# How a nanobody meets two loops and a helix of Complexin-2

## The starting pose

What is the target, and what is set against it? The target is Complexin-2 from Selenomonas, in a sequence that may be just one domain of the protein. The binder is a nanobody, a single antibody domain that grips mainly through three loops, CDR1 to CDR3. Structures and changes in binding alike are computed here; none has been measured.

Target sequence: MALCYQPDQYPELLKSYMQEAYAALEHEDQHHYEMAVSKITMELKYLVKSHFLTDGEAEEMKSYFWGQVV

Starting nanobody: QVQLQESGGGSVQAGGSLTLSCAASGYTSSIIRMGWFRQAPGKENEGVAAIEWSSGAATYADSVKGRFTISRDNAKDTVYLRMNSLKPEDTAIYYCASVDRNRRNGPLAIYWGQGTQVTVSS

A model of the two together, with the target as the first chain:
């Protein structure tokens, strides 16, 4: 399955959390997937607060990850 | 694959100045924004400054406003951070970062450099 966001293209914390998310998805572990995506969401909020990402950019990434569980 | 390489770090006395550079190489045609973060020992990562690639609009952390200036050279895919009136509190590893979109309407990509050390002695 082709993954939209490749962890190796991201700085630490996002990289680790994306790896957790994709491992959970591969093992069909919904609970751990949701925990990992929550961590991704928190880091994205930090990047918006730091003026590095716009709200729209962060929402784009957030929507991708939350959509995978459907 | 894009690589970011920081340079210009070093040791200076309080009140001194340094200019950091970060060159992007590889497939770089879609840079949206570049910026600088820093991490002091035992502290959390802090956003320092960011610059919109096309417009040149800059943002700064409150802790560095008036002392640091971010700029870019679109032709060289390079961002700069001119740091004046340096304080011991500015001591940190400084990381360059970029937000890119590999193709129009494709997913975002975020790249992070290896970091360059800045040490400010009192």
């Amino acid at each position: 399955m082709a993954l939209c966001y490749q962890p190796d293209q991201y700085p630490e914390l996002l990289k680790s959390y994306m790896q957790e998310a994709y491992a959970a998805l591969e093992h069909e572990d919904q609970h751990h997937y949701e925990m990992a995506v929550s961590k991704i969401t928190m880091e994205l909020k930090y990047l918006v607060k730091s003026h590095f990402l716009t709200d729209g950019e962060a929402e784009e990434m957030k929507s991708y990850f939350w959509g995978q569980v459907v | 694959q894009v690589q970011l390489q920081e340079s210009g770090g070093g040791s200076v006395q309080a009140g001194g100045s340094l200019t950091l550079s970060c060159a992007a190489s590889g497939y770089t045609s879609s840079i949206i924004r570049m910026g600088w973060f820093r991490q002091a020992p035992g502290k959390e990562n802090e956003g320092v400054a960011a610059i919109e690639w096309s417009s040149g609009a800059a943002t700064y952390a409150d802790s560095v406003k008036g002392r640091f200036t971010i700029s870019r050279d679109n032709a060289k895919d390079t961002v700069y951070l001119r740091m004046n009136s340096l304080k011991p509190e500015d001591t940190a590893i400084y990381y360059c970062a970029s937000v890119d979109r590999n193709r129009r309407n494709g997913p975002l990509a975020i790249y992070w450099g290896q970091g360059t050390q800045v040490t400010v002695s009192s």

Residues are numbered sequentially along each chain as shown.

How does the starting design sit? It covers two target loops, C4 to P11 and H51 to T54, and the neighboring helix that carries E57, E60 and M61. In CDR1, R33 forms a salt bridge with the target's E57, and its side chain also hydrogen-bonds to the backbone of F52 and packs against that residue. In CDR3, R101 pairs with the target's E60, V99 lies on F52 and L53, P107 meets C4 and Y5, L108 reaches E57 and M61, and I110 touches Y10, P11 and L53. The framework helps too: F37 rests on L47, S50 and F52, N45 bonds to Y46, and W112 covers P11.

## CDR3 and R33 against the loops and helix

What happens with A109→Q, in the part of CDR3 that faces the target's Q9? The design comes out ahead in the prediction and becomes the parent sequence. A109 makes only slight contact with Q9 and Y10, whereas Q109 packs against Q9 and hydrogen-bonds to it. Nearby, the binder's Y111 loses its packing on Q9. A likely reason for the gain is that a longer, polar side chain can bond with the target's polar glutamine.

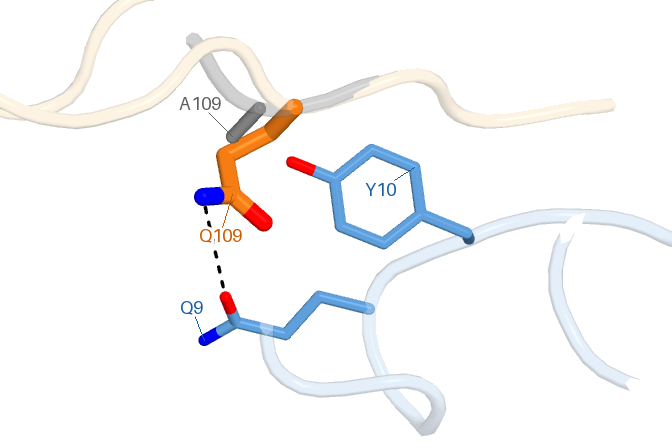
Close-up of A109→Q near the target's Q9 and Y10, with the old side chain in gray, the new one in orange and the target's residues in blue. Each close-up shows one of several predicted models, with close polar atoms joined by dashes; the text goes by what most predictions agree on, which may be fewer bonds.

What if CDR3 takes R101→L + P107→Q? This design falls far behind in the prediction, and the parent sequence stays. In the parent, R101 pairs with the target's E60 and P107 packs on C4 and Y5. The model no longer places the changed binder with confidence, so the new contacts can't be read. Losing the positive charge opposite E60 may matter, but the two replacements are not separated.

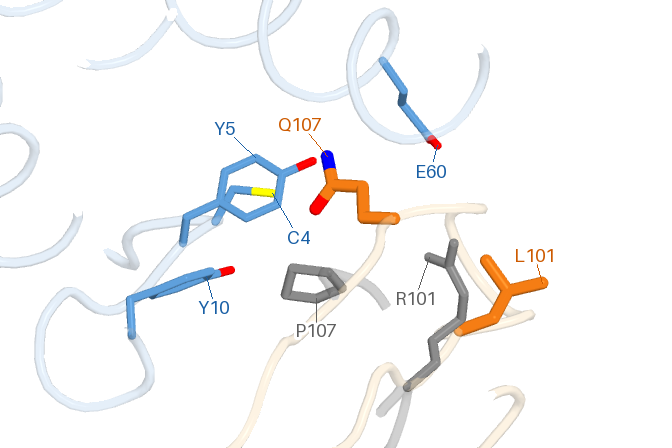
Close-up of R101→L and P107→Q, with the target's C4, Y5, Y10 and E60.

Can R33→Y serve in CDR1, facing the target's F52 and E57? The predicted effect is strongly negative, and the parent sequence is kept. R33 combines a salt bridge to E57 with a hydrogen bond to the backbone of F52 and packing on that residue. With Y33 there is no reliable placement to inspect. Tyrosine is aromatic but uncharged, so the probable cost is the lost pairing with E57.

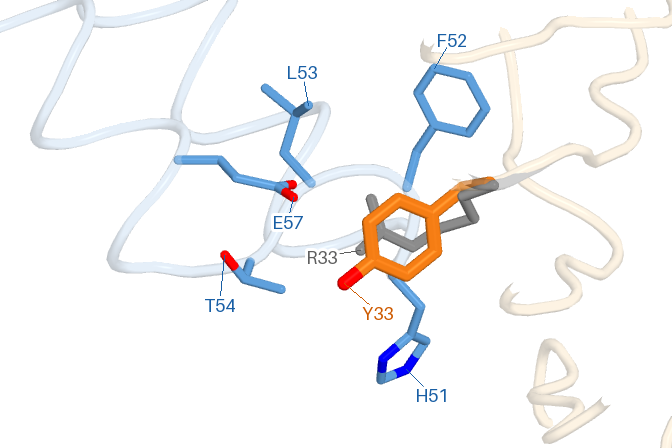
Close-up of R33→Y laid onto the earlier design's pose, with the target's H51, F52, L53, T54 and E57.

What does G106→D do near the target's E60? It is predicted to be neutral, and the parent sequence remains. Both G106 and D106 only graze E60. Elsewhere, L108 loses its packing on M61 and Q109 its hydrogen bond to Q9. The contacts don't explain why these losses carry no visible penalty; the position may simply lie too far out for its side chain to count for much.

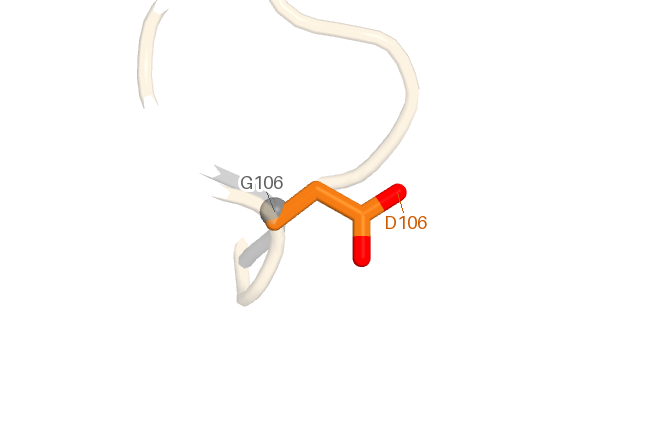
Close-up of G106→D, where no target residue is close enough to be drawn.

How does R33→H + P107→S fare, changing CDR1 and CDR3 together? Predicted affinity is much lower, so the parent sequence is unchanged. The original R33 holds E57 and F52, while P107 packs on C4 and Y5. Again the model finds no trustworthy arrangement for the new side chains. Histidine is a weaker carrier of positive charge than arginine, which may loosen the tie to E57, but the serine could share the blame.

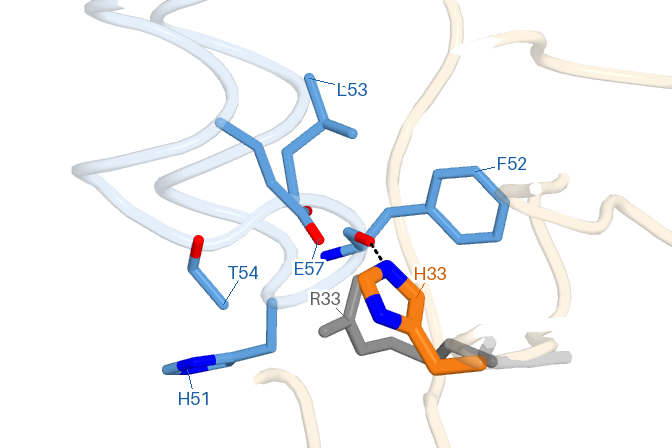
Close-up of R33→H, with the target's H51, F52, L53, T54 and E57.

## The apolar center of CDR3 and its charged neighbors

Does it matter which aliphatic side chains fill the center of CDR3, as in L108→V + I110→L? Together they make no clear difference in the prediction, and the parent sequence stands. V108 keeps its backbone hydrogen bond to the target's Y10 and its packing on E57, but gives up M61. L110 holds P11, trades L53 for F52 and adds Y10. The likely reason for the even result is that both positions remain apolar.

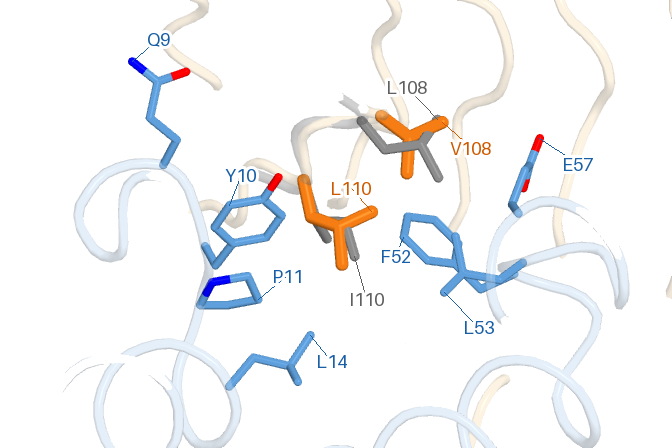
Close-up of L108→V and I110→L, with the target's Q9, Y10, P11, L14, F52, L53 and E57.

What comes of R101→H + G106→L, beside the target's E60? The design comes out behind in the prediction and is not carried forward. R101's salt bridge with E60 disappears, and neither H101 nor L106 settles into steady contact with the target. L108 also loses M61, and Q109 its bond to Q9. The missing charge pair is a plausible cause, though the pair of edits leaves its share unknown.

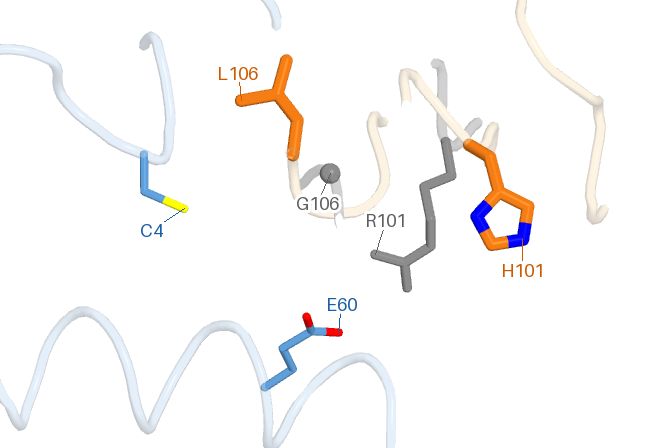
Close-up of R101→H and G106→L, with the target's C4 and E60.

Can a lysine stand in for the CDR1 arginine, in R33→K + Y111→R? Predicted affinity is lower, and the parent sequence stays in place. K33 retains both the salt bridge to E57 and the hydrogen bond to the backbone of F52, but no longer packs on F52. R111, like Y111, makes only marginal contact with Q9. I110 gains M61, while F37, T59 and V99 lose contacts with S50, H51 and L53 respectively. Charge alone may not replace all that arginine does, though R111 could contribute to the drop.

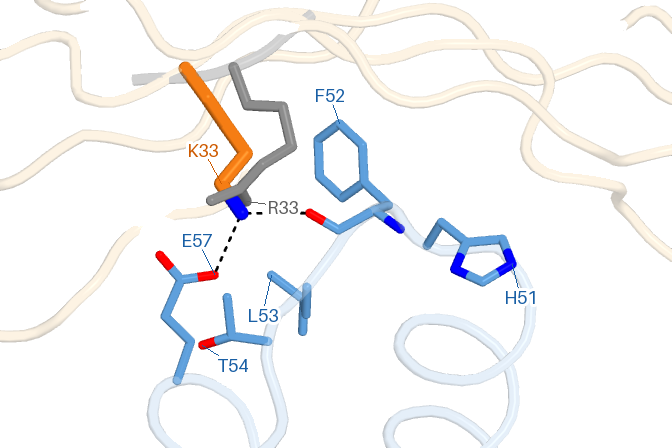
Close-up of R33→K from the design that also carries Y111→R, with the target's H51, F52, L53, T54 and E57.

And if the lysine comes with a smaller CDR3 side chain, R33→K + P107→A? This too is predicted to be deleterious, and the parent sequence is retained. Here K33 keeps all of arginine's listed contacts with E57 and F52. A107 still packs on Y5 but loses C4. Alanine's smaller surface may account for part of the decline, but the design can't divide the cost between the two positions.

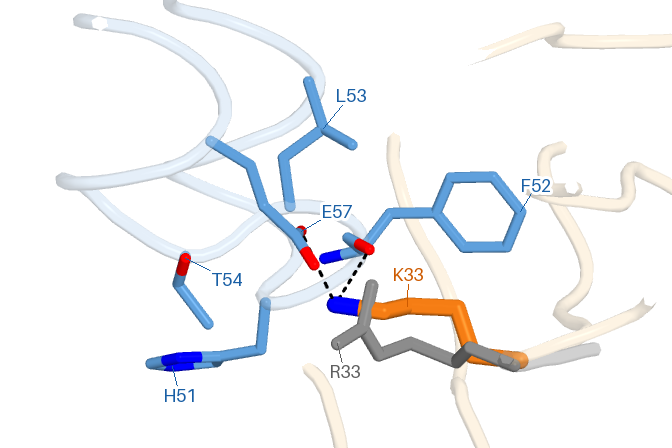
Close-up of R33→K from the design that also carries P107→A, with the target's H51, F52, L53, T54 and E57.

What does a charge do in the middle of CDR3, with I110→K? The design lands far behind in the prediction, leaving the parent sequence as it was. I110 packs on the target's P11 and L53, both apolar. No dependable pose is available for K110. Since this is a single replacement, the inference is fairly direct: a charged lysine is poorly suited to an apolar pocket.

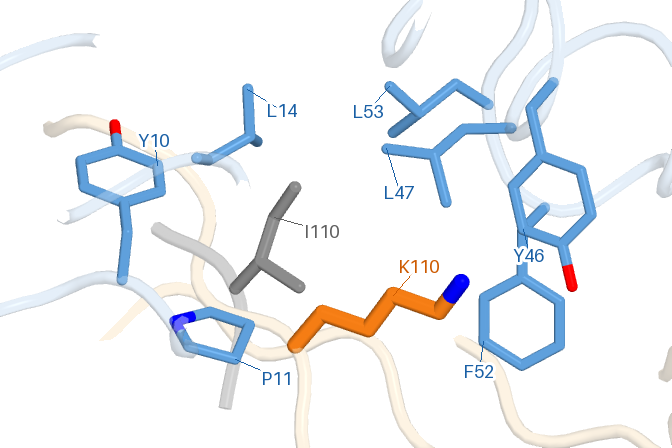
Close-up of I110→K, with the target's Y10, P11, L14, Y46, L47, F52 and L53.

## CDR3 from V99 to I110, with A50 in CDR2

How does V99→L + L108→P compare? The two are predicted to be neutral overall, and the parent sequence remains. L99 packs on the target's F52 and L53 just as V99 does. P108 moves its backbone hydrogen bond from Y10 to Y5 and packs on E57, E60 and M61. Q109 swaps its bond to Q9 for contacts with C4 and Y5, while I110 bonds to Y10 through its backbone but leaves P11. Gains and losses appear to balance.

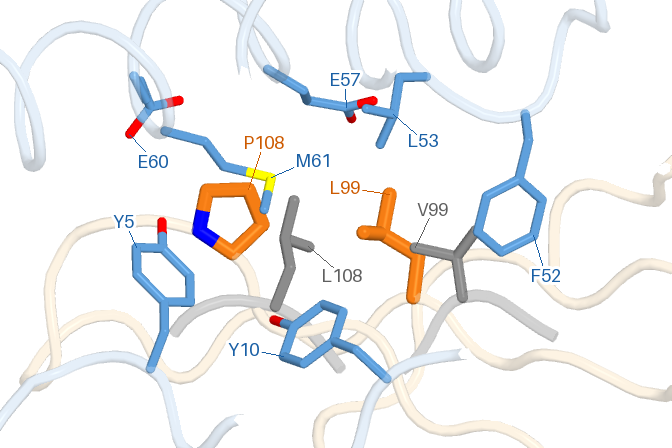
Close-up of V99→L and L108→P, with the target's Y5, Y10, F52, L53, E57, E60 and M61.

What about larger side chains at two CDR3 positions, A97→I + L108→Y? The prediction puts this design behind, so it is set aside. I97 packs on F52, as A97 does. Y108 keeps the backbone bond to Y10 and the packing on E57, but loses M61. The binder's A50 gains H51 and F52, while F37 loses S50 and N45 its backbone bond to Y46. The added bulk may disturb the surrounding fit, but which residue is responsible stays open.

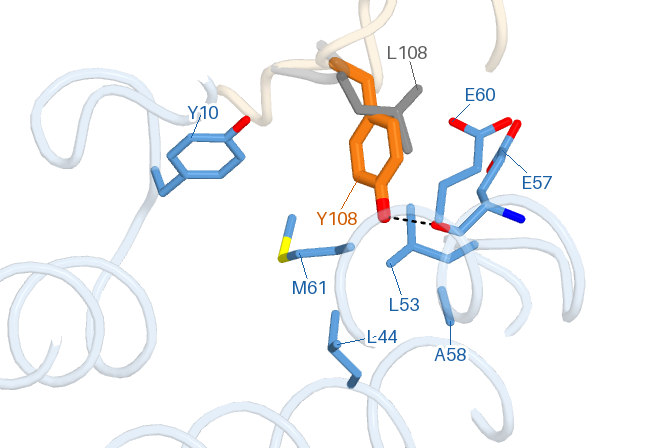
Close-up of L108→Y, with the target's Y10, L44, L53, E57, A58, E60 and M61.

What if R33→I in CDR1 is joined by A50→S in CDR2? The predicted effect is strongly negative, and the parent sequence holds. R33 supplies the charge facing E57, while A50 only brushes H51. The model offers no confident placement for the new pair. Isoleucine can neither pair with E57 nor hydrogen-bond through its side chain, a likely source of the loss, although A50→S is not tested alone.

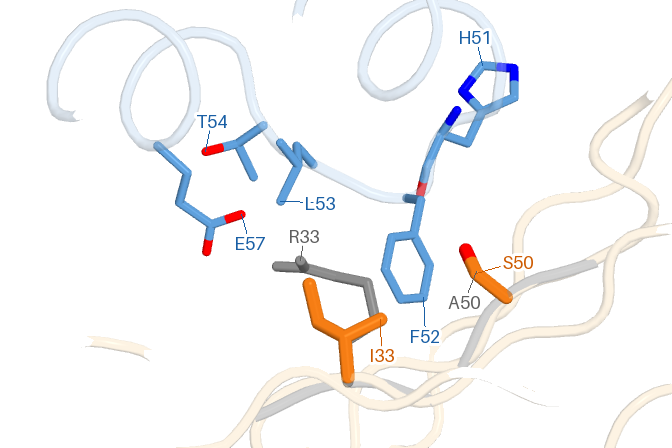
Close-up of R33→I and A50→S laid onto the earlier design's pose, with the target's H51, F52, L53, T54 and E57.

Does P107→L suit the corner of CDR3 that meets the target's C4 and Y5? It makes no real difference in the prediction, and the parent sequence is kept. L107 holds C4 and Y5 and reaches Y64 as well, while Q109 loses its hydrogen bond to Q9. The extra apolar contact may offset the lost polar one.

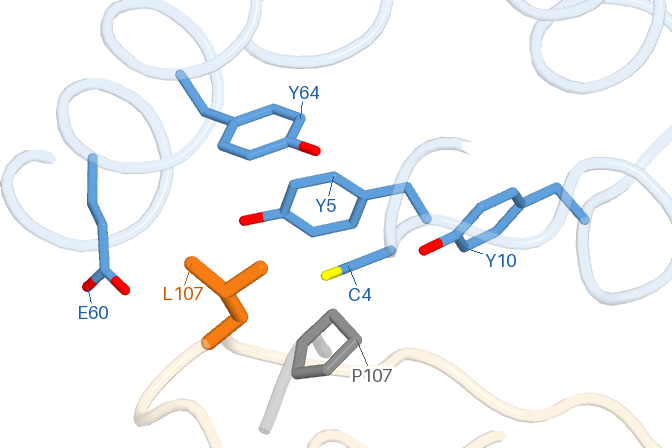
Close-up of P107→L, with the target's C4, Y5, Y10, E60 and Y64.

What follows from V99→L + Q109→I? Predicted affinity is higher, and this design becomes the new parent sequence. L99 packs on F52 and L53, as before. I109 gives up the hydrogen bond to the target's Q9 but still packs on it, and L108 exchanges M61 for E60. The greater apolar surface of the pair may help, but the gain can't be assigned to either replacement.

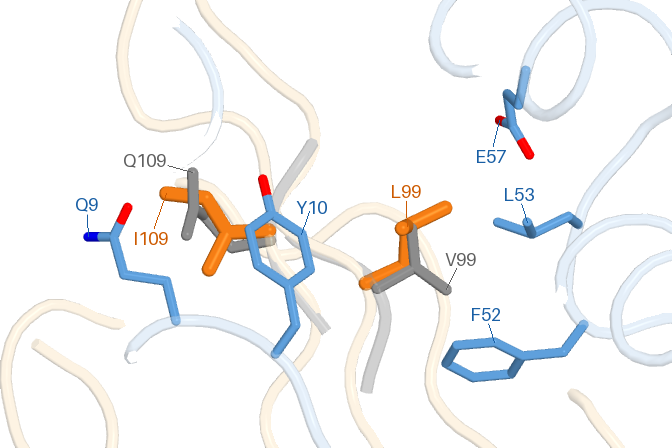
Close-up of V99→L and Q109→I, with the target's Q9, Y10, F52, L53 and E57.

Can position 107 take a polar side chain, P107→N? The design comes out behind in the prediction, and the parent sequence stays. N107 still packs on C4 and Y5. L108 regains M61, Y111 packs on Q9 and W112 reaches Y10, while I110 loses P11. This tally doesn't readily explain the drop. One possibility is that a polar side chain gains too little here to repay the cost of burying it.

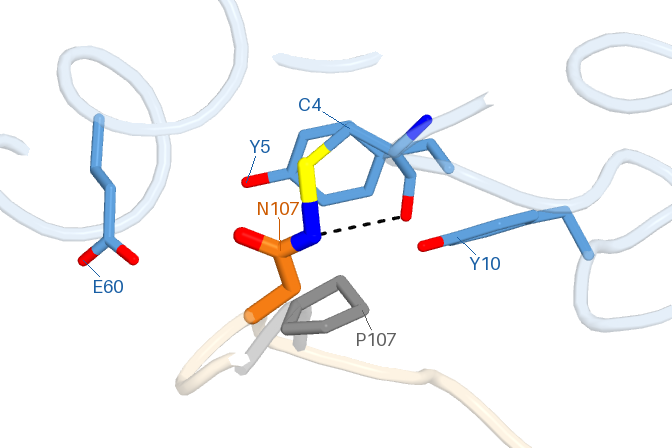
Close-up of P107→N, with the target's C4, Y5, Y10 and E60.

## CDR2 position 55 and the outer stretch of CDR3

What does S55→N + I109→F bring, one edit in CDR2 and one in CDR3? It is predicted to be deleterious, so the parent sequence does not change. Neither S55 nor N55 touches the target steadily. I109 packs on Q9, whereas F109 makes only faint contact with C4 and Y10. The bulky aromatic ring probably fits this spot poorly, though N55 can't be ruled out as a factor.

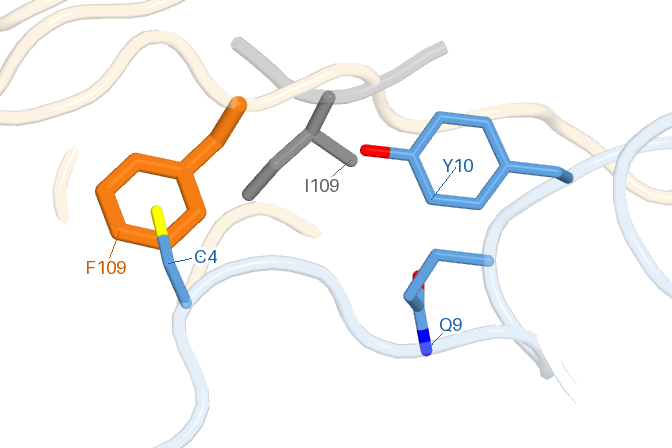
Close-up of I109→F, with the target's C4, Q9 and Y10.

And S55→D + L108→F? This design comes out far ahead in the prediction and becomes the parent sequence. D55, like S55, has no steady contact with the target. F108 keeps the backbone hydrogen bond to Y10 and the packing on E57; it leaves E60 but adds Y10, L53 and M61. A large, apolar aromatic ring plausibly suits this mixed surface, yet the pair is not separated, so D55 may also have a part.

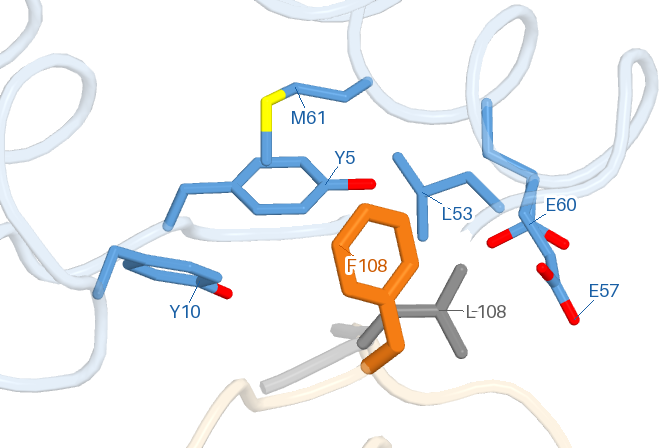
Close-up of L108→F, with the target's Y5, Y10, L53, E57, E60 and M61.

Does R103→S, farther out in CDR3, alter anything? The predicted change is negligible, and the parent sequence is retained. Neither R103 nor S103 has a steady contact with the target. That fits a side chain that takes little part in the interface.

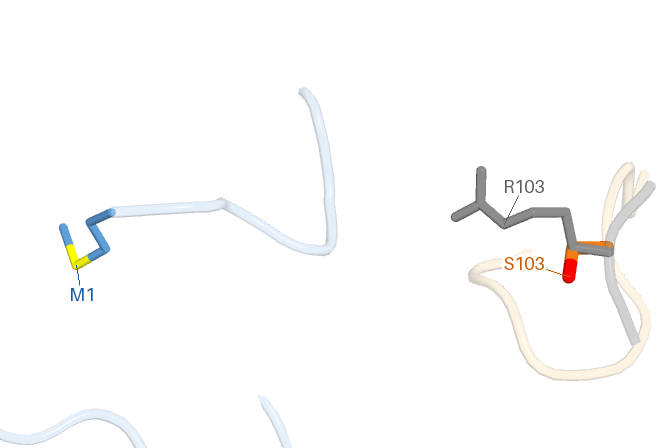
Close-up of R103→S, with the target's M1.

## The whole interface

Which design stands at the end? It is the one carrying S55→D, V99→L, L108→F and A109→I relative to the start, and its predicted affinity is far higher than that of the starting design.

Final nanobody: QVQLQESGGGSVQAGGSLTLSCAASGYTSSIIRMGWFRQAPGKENEGVAAIEWSDGAATYADSVKGRFTISRDNAKDTVYLRMNSLKPEDTAIYYCASLDRNRRNGPFIIYWGQGTQVTVSS

R33 and R101 keep their salt bridges with the target's E57 and E60. L99 and F108 cover the F52 to M61 side, while P107, I109 and I110 line the C4 to P11 loop.

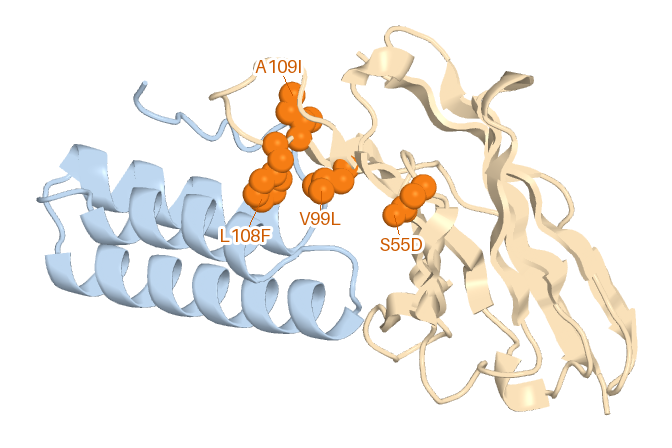
The whole final complex, with the target in pale blue, the binder in pale orange and the side chains that differ from the start as orange spheres.

## What this target wants from a binder

Which positions carry the interface, and what should they hold? The predictions favor arginine at 33, where it meets both E57 and F52. Tyrosine alone is far worse, and histidine, isoleucine and lysine all fall behind in combination with other edits. Arginine at 101, opposite E60, also looks worth keeping, although leucine and histidine are tried there only alongside second edits.

What belongs against the loops? Position 110 favors an apolar side chain: isoleucine works, leucine is tolerated in a pair, and lysine is far worse. At 107, proline and leucine are predicted to be equivalent, while asparagine is worse. At 109, glutamine improves on alanine, and isoleucine does better still when paired with V99→L; phenylalanine falls behind, though it arrives with S55→N. Leucine at 99 keeps the contacts with F52 and L53.

What about 108? Phenylalanine accompanies the largest gain, but shares it with S55→D. Valine and proline are neutral in their pairs, and tyrosine is behind in its own, so being aromatic is not in itself a guarantee.

What is best avoided, and where is there freedom? The predictions speak against removing the charge at 33 or placing one at 110, and they caution against polar side chains at 107. Serine at 103 and aspartate at 106 are neutral, which suggests room for change at the edge of the interface. F37, N45 and W112 also touch the target, but since they are never replaced, their importance remains untested.